The target is a DUF2442 domain-containing protein from the bacterial order Flavobacteriales, and the chain studied here may be one domain of it. DUF means "domain of unknown function".

Target sequence: MMTLIWVTKAEYVSDYKINFTFNTGEEVIVNLEQYLDDGIFLKLKKKDYFRNFKLNSWTVEWENGADFSPEFLYSLKPDKELIL

The site combines an N-terminal strip (Met2 to Ile5), a middle patch (Tyr35, Asp38, Phe41, Trp58, Thr59) and a C-terminal stretch from Asp67 to Asp79. It is rich in aromatic side chains, with acids among them: Asp38, Asp67, Glu71 and Asp79. The binder is an antibody Fv, with heavy-chain residues marked H: and light-chain residues marked L:, numbered sequentially along each chain. Residues without a prefix belong to the target.

Starting binder, VH then VL: VH: QVQLQQPGAELVKPGASVKMSCKASGYTFTNYAMTWVKQRPGQGLEWIGDIFQASGRTNYNEKFKSKATLTVDTSSSTAYMQLRSLTSEDSAVYYCARVDILSSSSNYGMDYWGQGTSVTVSS VL: DIVLTQSPVSLAVSLGQRATISCRASESVSFGDYSFMYWYQQKPGQAPKLLIYRGSNLASGIPARFSGSGSRTDFTLTIHPVEADDVATYYCQQYINFQATFGGGTKLEIK

Predicted complex (target, then binder):
């Protein structure tokens, strides 16, 4: 039985980039900058706030309740990393 | 007001290709996925695949991997599906639909649909 | 791929009565409290419309006489009371691991 995709590890890289590891063992550096222009995500434009995330049982979340779904994060792999 | 605009009809010859558009308005295009659904006359719904507008990453139903190609143009907020090597089996209505997958609270449903493009393959 | 089996294929229900439509998945589509099951209404000549998301949540603008229930492999769409406007075909749909499938549909008629 295939399991749902979720984040097992998240490490801050720089700026708005986080290195995500998924339950599949796959690893990807994601740049989240362009997704911070609206709503609950606006606060994440402050880099000190962005850096201060935590990993719950599914994905990263911030103190104000912002998060990104594992499926969205997984979908953002760069083209060169898509050759896995 | 969210809208997905599709051309109404396409008449094409067997063996040709057709590329159809789905123009989005009323929302931030790159925060969503776009899914494509086939429905033959009198038949049920069949998932073709989806595309994540921000990255261009695609997922396909295996049945359609050799038939369909999904693309996006983020500058015009338009998703495209190209069908190739058309046969009578490809005569159907093709819908695009928006999917919200951004956060854990997203609904993941196909919450807004285009009106569909009716493709007729005939000589 | 996860196969969704809807029953019945069609049903006829008197106005004001209860319609119950079943969707059984070949594998669980629930993980913890999350069910990746969706219900759509499609009227003749129209695009489908989302009724229920994540198993039991009512979509925006949908009347409360529609409800979704169930978990894991067994899901139900309930319409009560049935109104004339509800004549349509209803589809369940799942979305797990970037793969979607639809049920075969259930036609609802007024008798």
């Amino acid at each position: 039985m295939m399991t749902l995709i979720w984040v097992t590890k998240a490490e801050y890289v720089s700026d708005y980039k986080i290195n995500f590891t998924f339950n599949t063992g796959e690893e990807v550096i994601v740049n989240l900058e362009q997704y911070l222009d609206d709503g609950i995500f606006l606060k994440l434009k402050k880099k000190d706030y962005f850096r201060n995330f935590k990993l719950n049982s599914w994905t990263v979340e911030w103190e104000n309740g912002a998060d990104f779904s594992p499926e969205f994060l997984y979908s953002l792999k760069p083209d060169k990393e898509l050759i896995l | 007001q969210v809208q997905l605009q599709q051309p109404g009809a396409e008449l094409v010859k067997p063996g040709a290709s057709v590329k159809m558009s789905c123009k989005a308005s009323g929302y931030t295009f790159t925060n969503y996925a776009m899914t494509w659904v086939k429905q033959r006359p009198g038949q049920g719904l069949e998932w073709i695949g989806d595309i994540f507008q921000a990255s261009g990453r695609t997922n396909y139903n295996e049945k359609f991997k050799s038939k369909a190609t999904l693309t996006v143009d983020t500058s015009s907020s338009t998703a495209y599906m190209q069908l190739r090597s058309l046969t009578s089996e490809d005569s159907a209505v093709y819908y695009c639909a928006r999917v919200d997958i951004l956060s854990s609270s997203s609904n993941y449903g196909m919450d807004y649909w285009g009106q569909g493009t009716s493709v007729t393959v005939s000589s | 791929d996860i196969v969704l089996t809807q029953s019945p294929v069609s049903l006829a229900v008197s106005l004001g009565q209860r319609a119950t439509i079943s969707c059984r998945a070949s594998e669980s589509v629930s993980f913890g409290d999350y069910s990746f099951m969706y219900w759509y209404q499609q009227k003749p000549g129209q695009a489908p419309k989302l009724l229920i998301y994540r198993g039991s949540n009512l979509a925006s603008g949908i009347p409360a006489r529609f409800s979704g229930s169930g978990s894991r492999t067994d899901f139900t769409l309930t319409i009560h009371p049935v109104e004339a406007d509800d004549v349509a075909t209803y589809y369940c749909q799942q979305y797990i691991n970037f793969q979607a499938t639809f049920g075969g549909g259930t036609k609802l008629e007024i008798k």

Every structure and every outcome below is a model's computed view of the interface, not a laboratory result. Each step applies its mutations to the best design so far, which at first is the starting binder.

Step 1 tests H:Phe52Leu + H:Tyr108Phe. Applied to this binder, the pair is predicted to be neutral for binding the target, and the starting binder is kept. In CDR-H2, H:Phe52 packs on Ser75, while leucine reaches Phe72, Ser75 and Leu76. In CDR-H3, H:Tyr108 hydrogen-bonds to Glu71 and packs on it; phenylalanine has no hydroxyl and only packs, on Ser69 and Glu71. H:Ser55 also loses its hydrogen bond to the backbone of Ser75. Perhaps the greasy gains and polar losses offset each other.

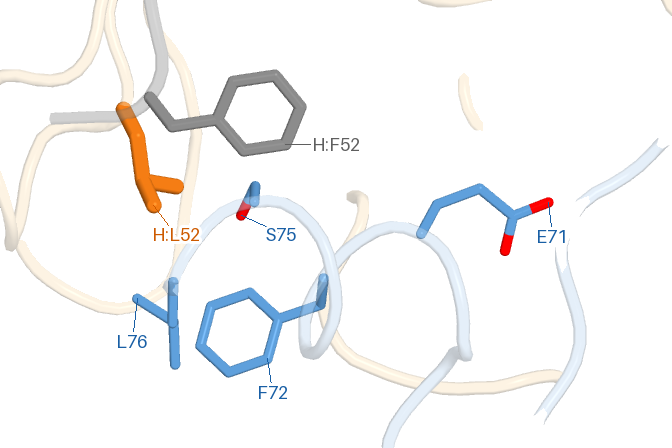
H:Phe52Leu near target residues Glu71, Phe72, Ser75 and Leu76, with the old side chain in gray, the new one in orange and the target in blue. The close-ups each come from a single predicted structure, whose polar contacts are dashed; the text follows the consensus of the predictions, so the two can differ.

Step 2 tests H:Leu102Val + H:Ser103Asn, both in CDR-H3. The pair is predicted to weaken binding, so the starting binder stays. H:Leu102 packs on Phe41, Phe68 and Phe72 and shares a backbone-to-backbone hydrogen bond with Ser69; valine keeps all of these. H:Ser103 packs on Asp67, whereas asparagine packs on Phe41 instead. Elsewhere, H:Ser55 loses its bond to the Ser75 backbone and L:Phe36 its packing on Leu4. Valine's smaller side chain may fill the aromatic pocket less well, but the two mutations cannot be separated.

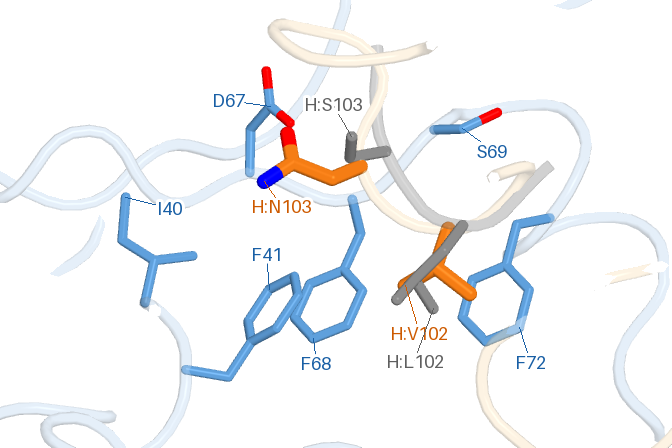
H:Leu102Val and H:Ser103Asn, drawn with target residues Ile40, Phe41, Asp67, Phe68, Ser69 and Phe72.

Step 3 tests H:Ser104Asn + L:Tyr34Gln. According to the prediction, this variant binds the target worse than the best design so far, which remains the starting binder. H:Ser104, in CDR-H3, bonds to Asp67 through both backbone and side chain. Asparagine keeps the backbone bond, packs on Asp67 and adds a hydrogen bond to Trp58. In CDR-L1, L:Tyr34 packs on Trp58, but glutamine makes little contact there. Losing an aromatic partner for Trp58 is one plausible cost.

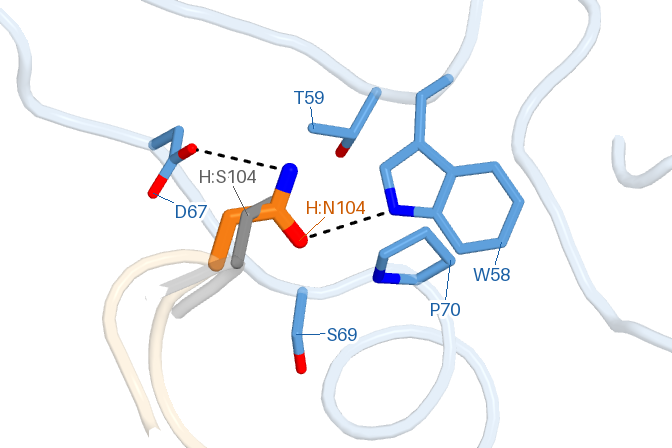
H:Ser104Asn beside target residues Trp58, Thr59, Asp67, Ser69 and Pro70.

Step 4 tests H:Val99Arg + H:Ser104Ile, both in CDR-H3. Applied to this binder, the pair is predicted to be beneficial for binding the target, and it becomes the best design so far. H:Val99 has no steady target contact; arginine forms a salt bridge with Glu71. Isoleucine at 104 gives up the side-chain bond to Asp67 but keeps the backbone one, and packs on Trp58 and Ser69. H:Ser105 now bonds to Asp67 as well. Opposite charge at Glu71 and a greasy side chain by Trp58 both look favorable, though their shares are unknown.

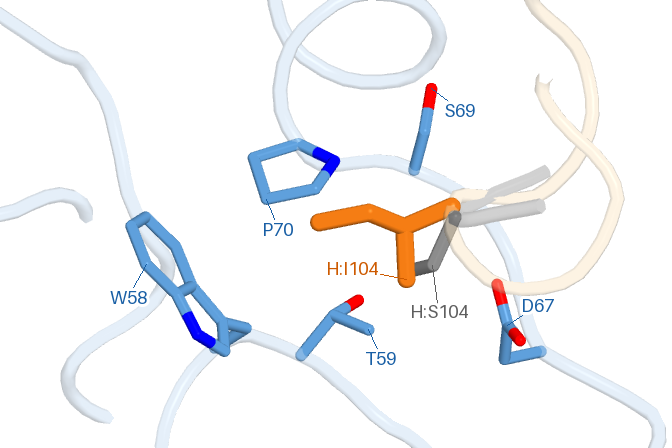
H:Ser104Ile with target residues Trp58, Thr59, Asp67, Ser69 and Pro70.

Step 5 tests H:Ile104Pro + L:Tyr34Asn. The pair is predicted to weaken binding greatly, and the step 4 design is kept. Proline packs on Trp58, Asp67, Phe68 and Ser69, yet the backbone hydrogen bond from position 104 to Asp67 disappears, as does the one from H:Ser105. L:Tyr34 packs on Trp58, while asparagine finds no steady contact. Proline's backbone has fewer options for hydrogen bonding, which may account for part of the drop.

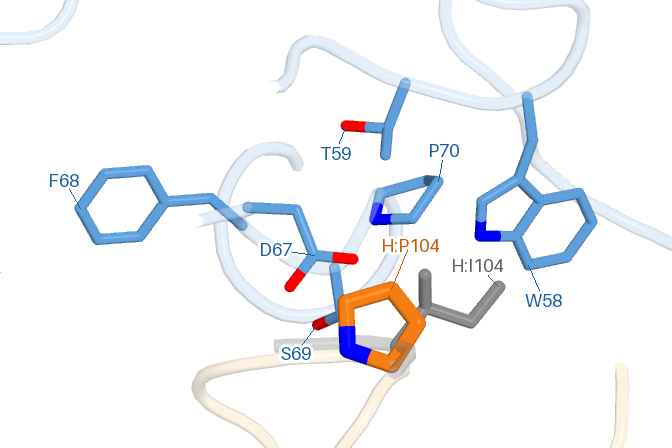
H:Ile104Pro among target residues Trp58, Thr59, Asp67, Phe68, Ser69 and Pro70.

Step 6 tests H:Ile101Phe + L:Phe98Val. According to the prediction, this variant binds the target no differently from the best design so far, and the step 4 design stays. In CDR-H3, H:Ile101 packs on Phe72 and makes a backbone hydrogen bond to Ser69; phenylalanine keeps both and adds packing on Glu71. In CDR-L3, L:Phe98 packs on Glu71 and Tyr74, and the smaller valine reaches only Glu71. A gain on one chain may balance a loss on the other.

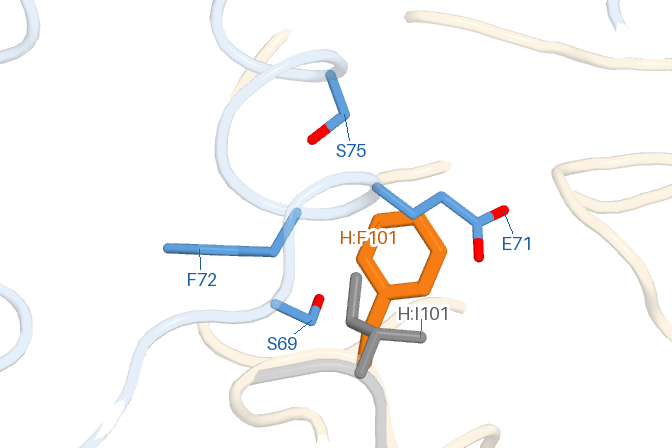
H:Ile101Phe facing target residues Ser69, Glu71, Phe72 and Ser75.

Step 7 tests L:Phe98His alone. Applied to this binder, it is predicted to be neutral for binding the target, so the step 4 design is still the one carried forward. Histidine keeps the packing on Glu71 but loses Tyr74, and H:Phe52 lets go of Glu71. The lost contacts seem to matter little, which suggests that this edge of the interface is tolerant.

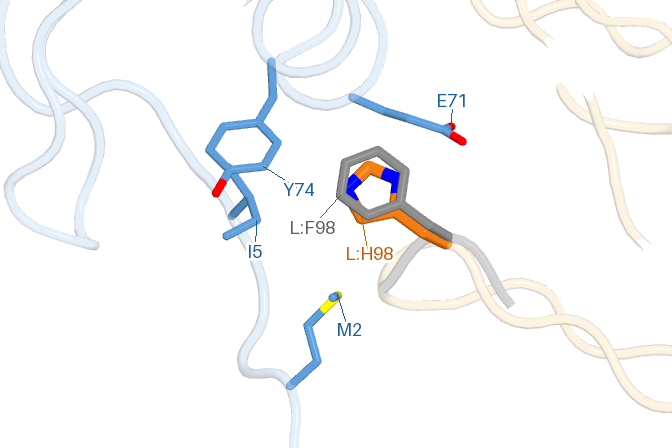
L:Phe98His near target residues Met2, Ile5, Glu71 and Tyr74.

Step 8 tests H:Asn31Asp + H:Leu102Thr. The pair is predicted to weaken binding, and the step 4 design is kept. In CDR-H1, H:Asn31 only grazes Tyr35 and Asp38; aspartate places a negative charge close to the negative Asp38. H:Leu102 packs on Tyr35, Phe41, Phe68 and Phe72, but threonine packs on Phe72 alone, with the backbone bond to Ser69 intact. Charge repulsion and a poorly filled pocket could both contribute.

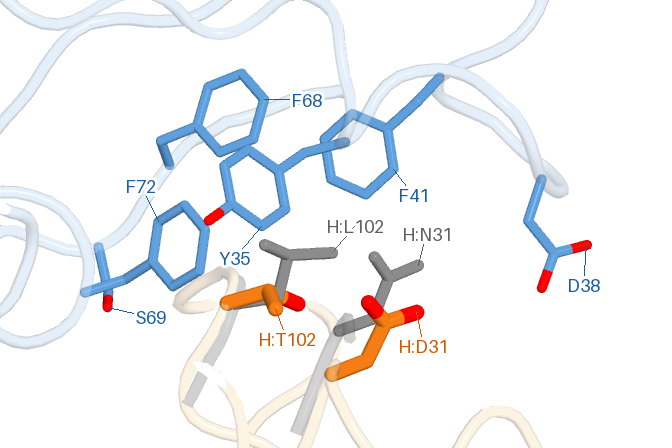
H:Leu102Thr and H:Asn31Asp, with target residues Tyr35, Asp38, Phe41, Phe68, Ser69 and Phe72.

Step 9 tests H:Arg57Ser + H:Leu102Ala. According to the prediction, this variant binds the target worse than the best design so far, still the step 4 design. In CDR-H2, H:Arg57 packs on Ser75 and hydrogen-bonds to its backbone, despite sitting near the like-charged Lys77; serine is too short to do much there. Alanine at 102 keeps the backbone bond to Ser69 but loses all the aromatic packing. Both changes remove side-chain bulk, a likely but unseparated cause.

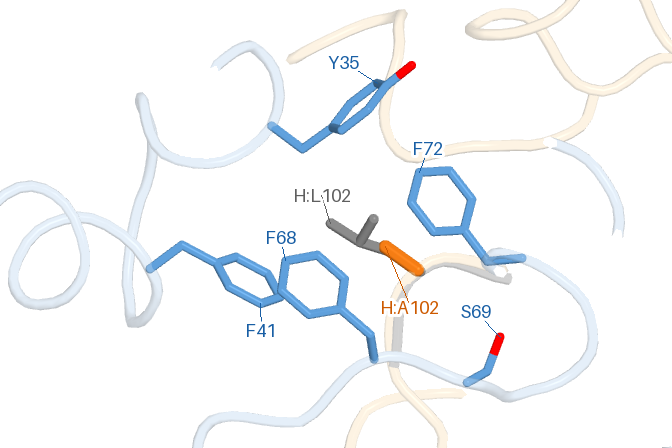
H:Leu102Ala beside target residues Tyr35, Phe41, Phe68, Ser69 and Phe72.

Step 10 tests H:Asn31Arg + H:Phe52Tyr. Applied to this binder, the pair is predicted to be beneficial for binding the target, and it becomes the best design so far. Arginine at 31 forms a salt bridge with Asp38, where asparagine makes only slight contact. Tyrosine at 52 keeps the packing on Glu71 and Ser75 and adds a hydrogen bond to Glu71. These gains come despite the loss of L:Tyr34 packing on Trp58 and of the H:Ser105 backbone bond to Asp67. Both new side chains suit acidic neighbors, though neither is tested alone.

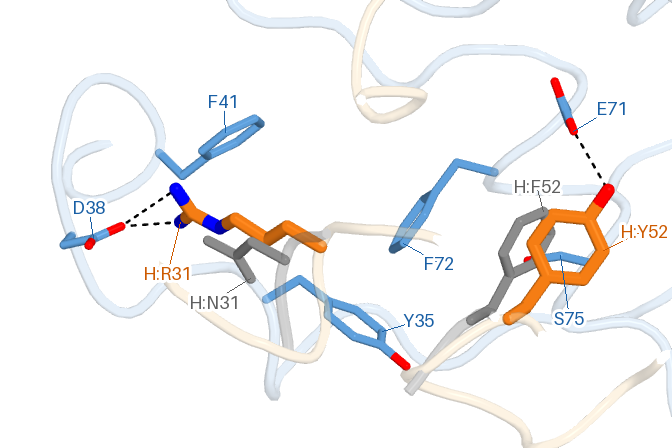
H:Phe52Tyr and H:Asn31Arg, drawn with target residues Tyr35, Asp38, Phe41, Glu71, Phe72 and Ser75.

Step 11 tests H:Arg99Lys alone. It is predicted to weaken binding, so the step 10 design stays. H:Arg99 holds a salt bridge with Glu71, but lysine hardly touches that residue, even though L:Tyr95 now packs on it. The positive charge is unchanged, so charge alone does not seem to be enough; the side chain must also engage Glu71.

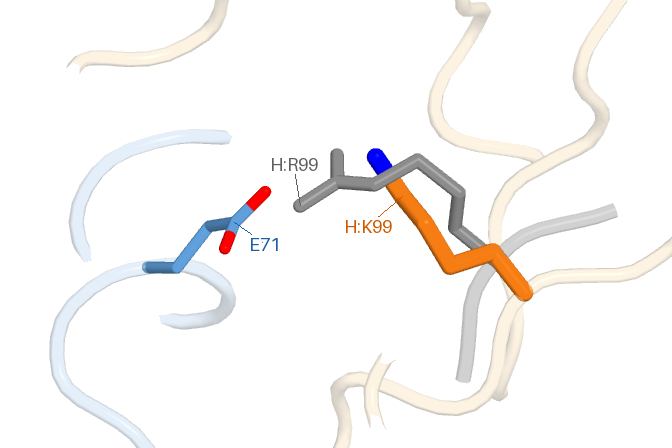
H:Arg99Lys facing target residue Glu71.

Step 12 tests H:Leu102Phe alone. According to the prediction, this variant binds the target better than the best design so far, and it takes that place. Leucine packs on Phe41, Phe68 and Phe72; phenylalanine keeps these, adds Tyr35 and preserves the backbone bond to Ser69. Nearby, H:Arg57 gains a hydrogen bond to Tyr74, and H:Ile104 packs on Thr59. A larger, aromatic side chain probably fills this aromatic pocket better.

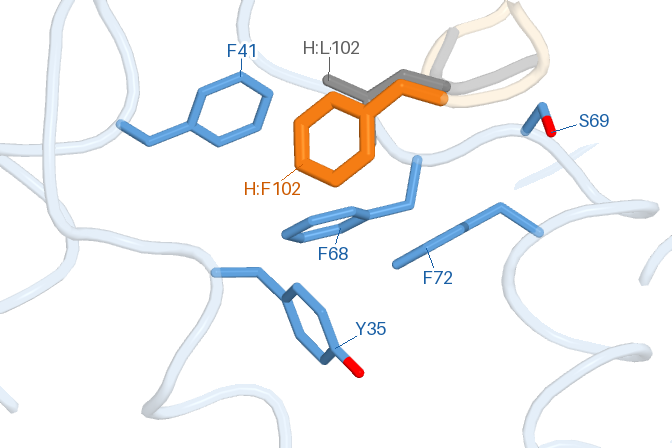
H:Leu102Phe among target residues Tyr35, Phe41, Phe68, Ser69 and Phe72.

Step 13 tests H:Ile101Asp alone. Applied to this binder, it is predicted to be strongly detrimental to binding the target, and the step 12 design is kept. Isoleucine packs on Glu71 and Phe72. Aspartate keeps the backbone bond to Ser69 but loses that packing and puts a negative charge near Glu71. H:Tyr52 also loses its contacts with Glu71. Repulsion between like charges, together with lost greasy contact, is a reasonable explanation.

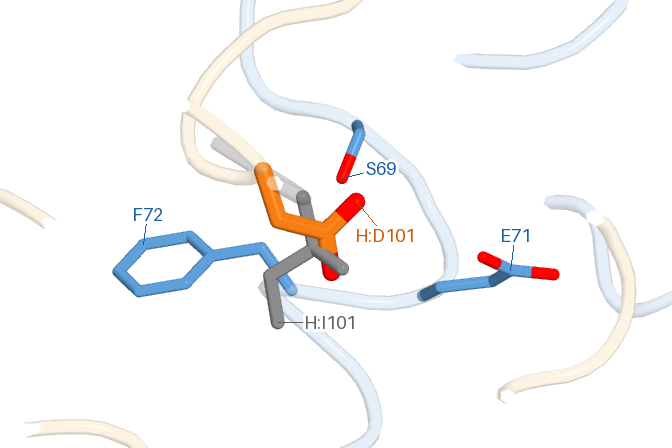
H:Ile101Asp near target residues Ser69, Glu71 and Phe72.

Step 14 tests H:Tyr52Arg alone. It is predicted to weaken binding, and the step 12 design remains the best so far. Tyrosine hydrogen-bonds to Glu71 and packs on it and on Ser75; arginine makes a salt bridge with Glu71 and still packs on Ser75. H:Arg57 loses its bond to Tyr74. Since H:Arg99 already pairs with Glu71, a second positive charge may add little, but the contacts do not settle the matter.

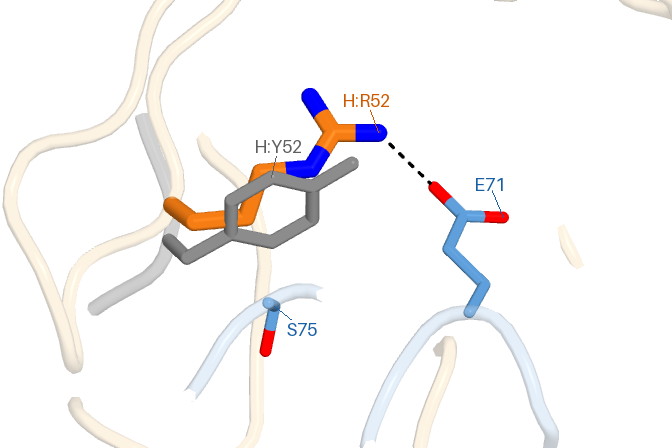
H:Tyr52Arg with target residues Glu71 and Ser75.

Step 15 tests H:Tyr108Gln + L:Asn97Thr. According to the prediction, this variant binds the target worse than the best design so far, so the step 12 design stays. H:Tyr108 packs on Ser69, while glutamine has no steady contact. In CDR-L3, L:Asn97 packs on Thr3 and hydrogen-bonds to the backbones of Thr3 and Leu4; threonine only packs on Leu4. Lost polar contact at the N-terminal strip may matter, but the two changes are not separated.

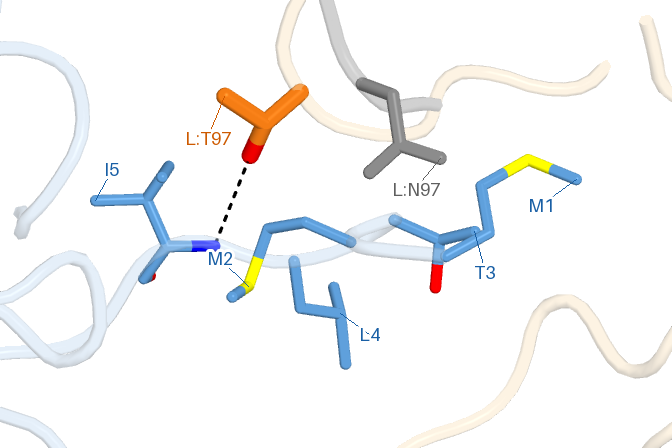
L:Asn97Thr beside target residues Met1, Met2, Thr3, Leu4 and Ile5.

Step 16 tests H:Ile101Leu + H:Ser103Asn. Applied to this binder, the pair is predicted to be strongly detrimental to binding the target, and the step 12 design is kept. Leucine retains the packing on Glu71 and Phe72 and the bonding to Ser69. Asparagine swaps packing on Asp67 for packing on Phe41 and several hydrogen bonds to Asp67. Losses appear in CDR-H2, where H:Ser55 and H:Arg57 give up bonds to Ser75 and Tyr74. The contacts do not readily explain so large a drop.

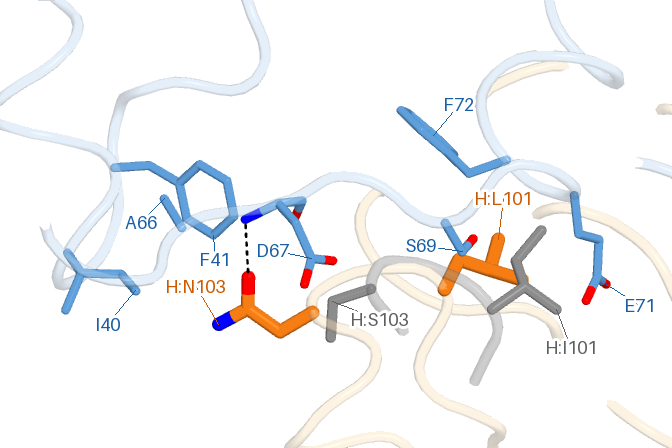
H:Ile101Leu and H:Ser103Asn, with target residues Ile40, Phe41, Ala66, Asp67, Ser69, Glu71 and Phe72.

The overall best is the step 12 design, which carries H:Asn31Arg, H:Phe52Tyr, H:Val99Arg, H:Leu102Phe and H:Ser104Ile. It is predicted to bind far better than the starting binder. In its modelled interface, H:Arg57 also forms a salt bridge with Asp79.

Final binder, VH then VL: VH: QVQLQQPGAELVKPGASVKMSCKASGYTFTRYAMTWVKQRPGQGLEWIGDIYQASGRTNYNEKFKSKATLTVDTSSSTAYMQLRSLTSEDSAVYYCARRDIFSISSNYGMDYWGQGTSVTVSS VL: DIVLTQSPVSLAVSLGQRATISCRASESVSFGDYSFMYWYQQKPGQAPKLLIYRGSNLASGIPARFSGSGSRTDFTLTIHPVEADDVATYYCQQYINFQATFGGGTKLEIK

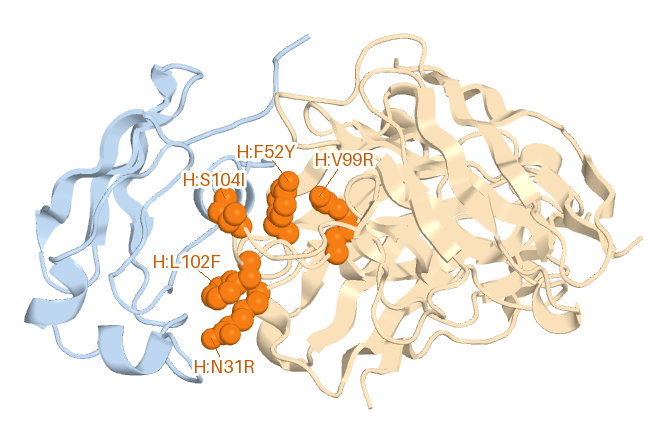
The whole final complex, with the target in pale blue, the binder in pale orange and the side chains that differ from the start as orange spheres.

What does this target want from a binder? The predictions favor a CDR-H3 that fills the pocket formed by Tyr35, Phe41, Phe68 and Phe72. Position H:102 is the clearest case: phenylalanine does better than leucine when tested alone, while valine, threonine and alanine all appear in weaker pairs. Next to it, H:101 should stay uncharged and greasy. Aspartate alone is very costly there, and phenylalanine is tolerated in a neutral pair.

The acids call for matched partners. At H:99, arginine engages Glu71 better than lysine does. At H:52, tyrosine is preferred to arginine, and at H:31 arginine suits Asp38, whereas aspartate appears in a weaker pair. The benefits of H:Arg31, H:Tyr52 and H:Arg99 over the original residues were seen only in pairs, so their individual shares stay open.

At H:104, isoleucine beside Trp58 belongs to a favorable pair, while asparagine and proline belong to weaker ones. Keeping H:Ser103, H:Arg57, L:Tyr34 and L:Asn97 looks prudent, since every pair that changes one of them does worse, though none is tested alone. L:98 appears more forgiving. Above all, avoid new negative charge near Asp38 or Glu71, small side chains at H:102, and the assumption that more contacts always mean a better predicted binder.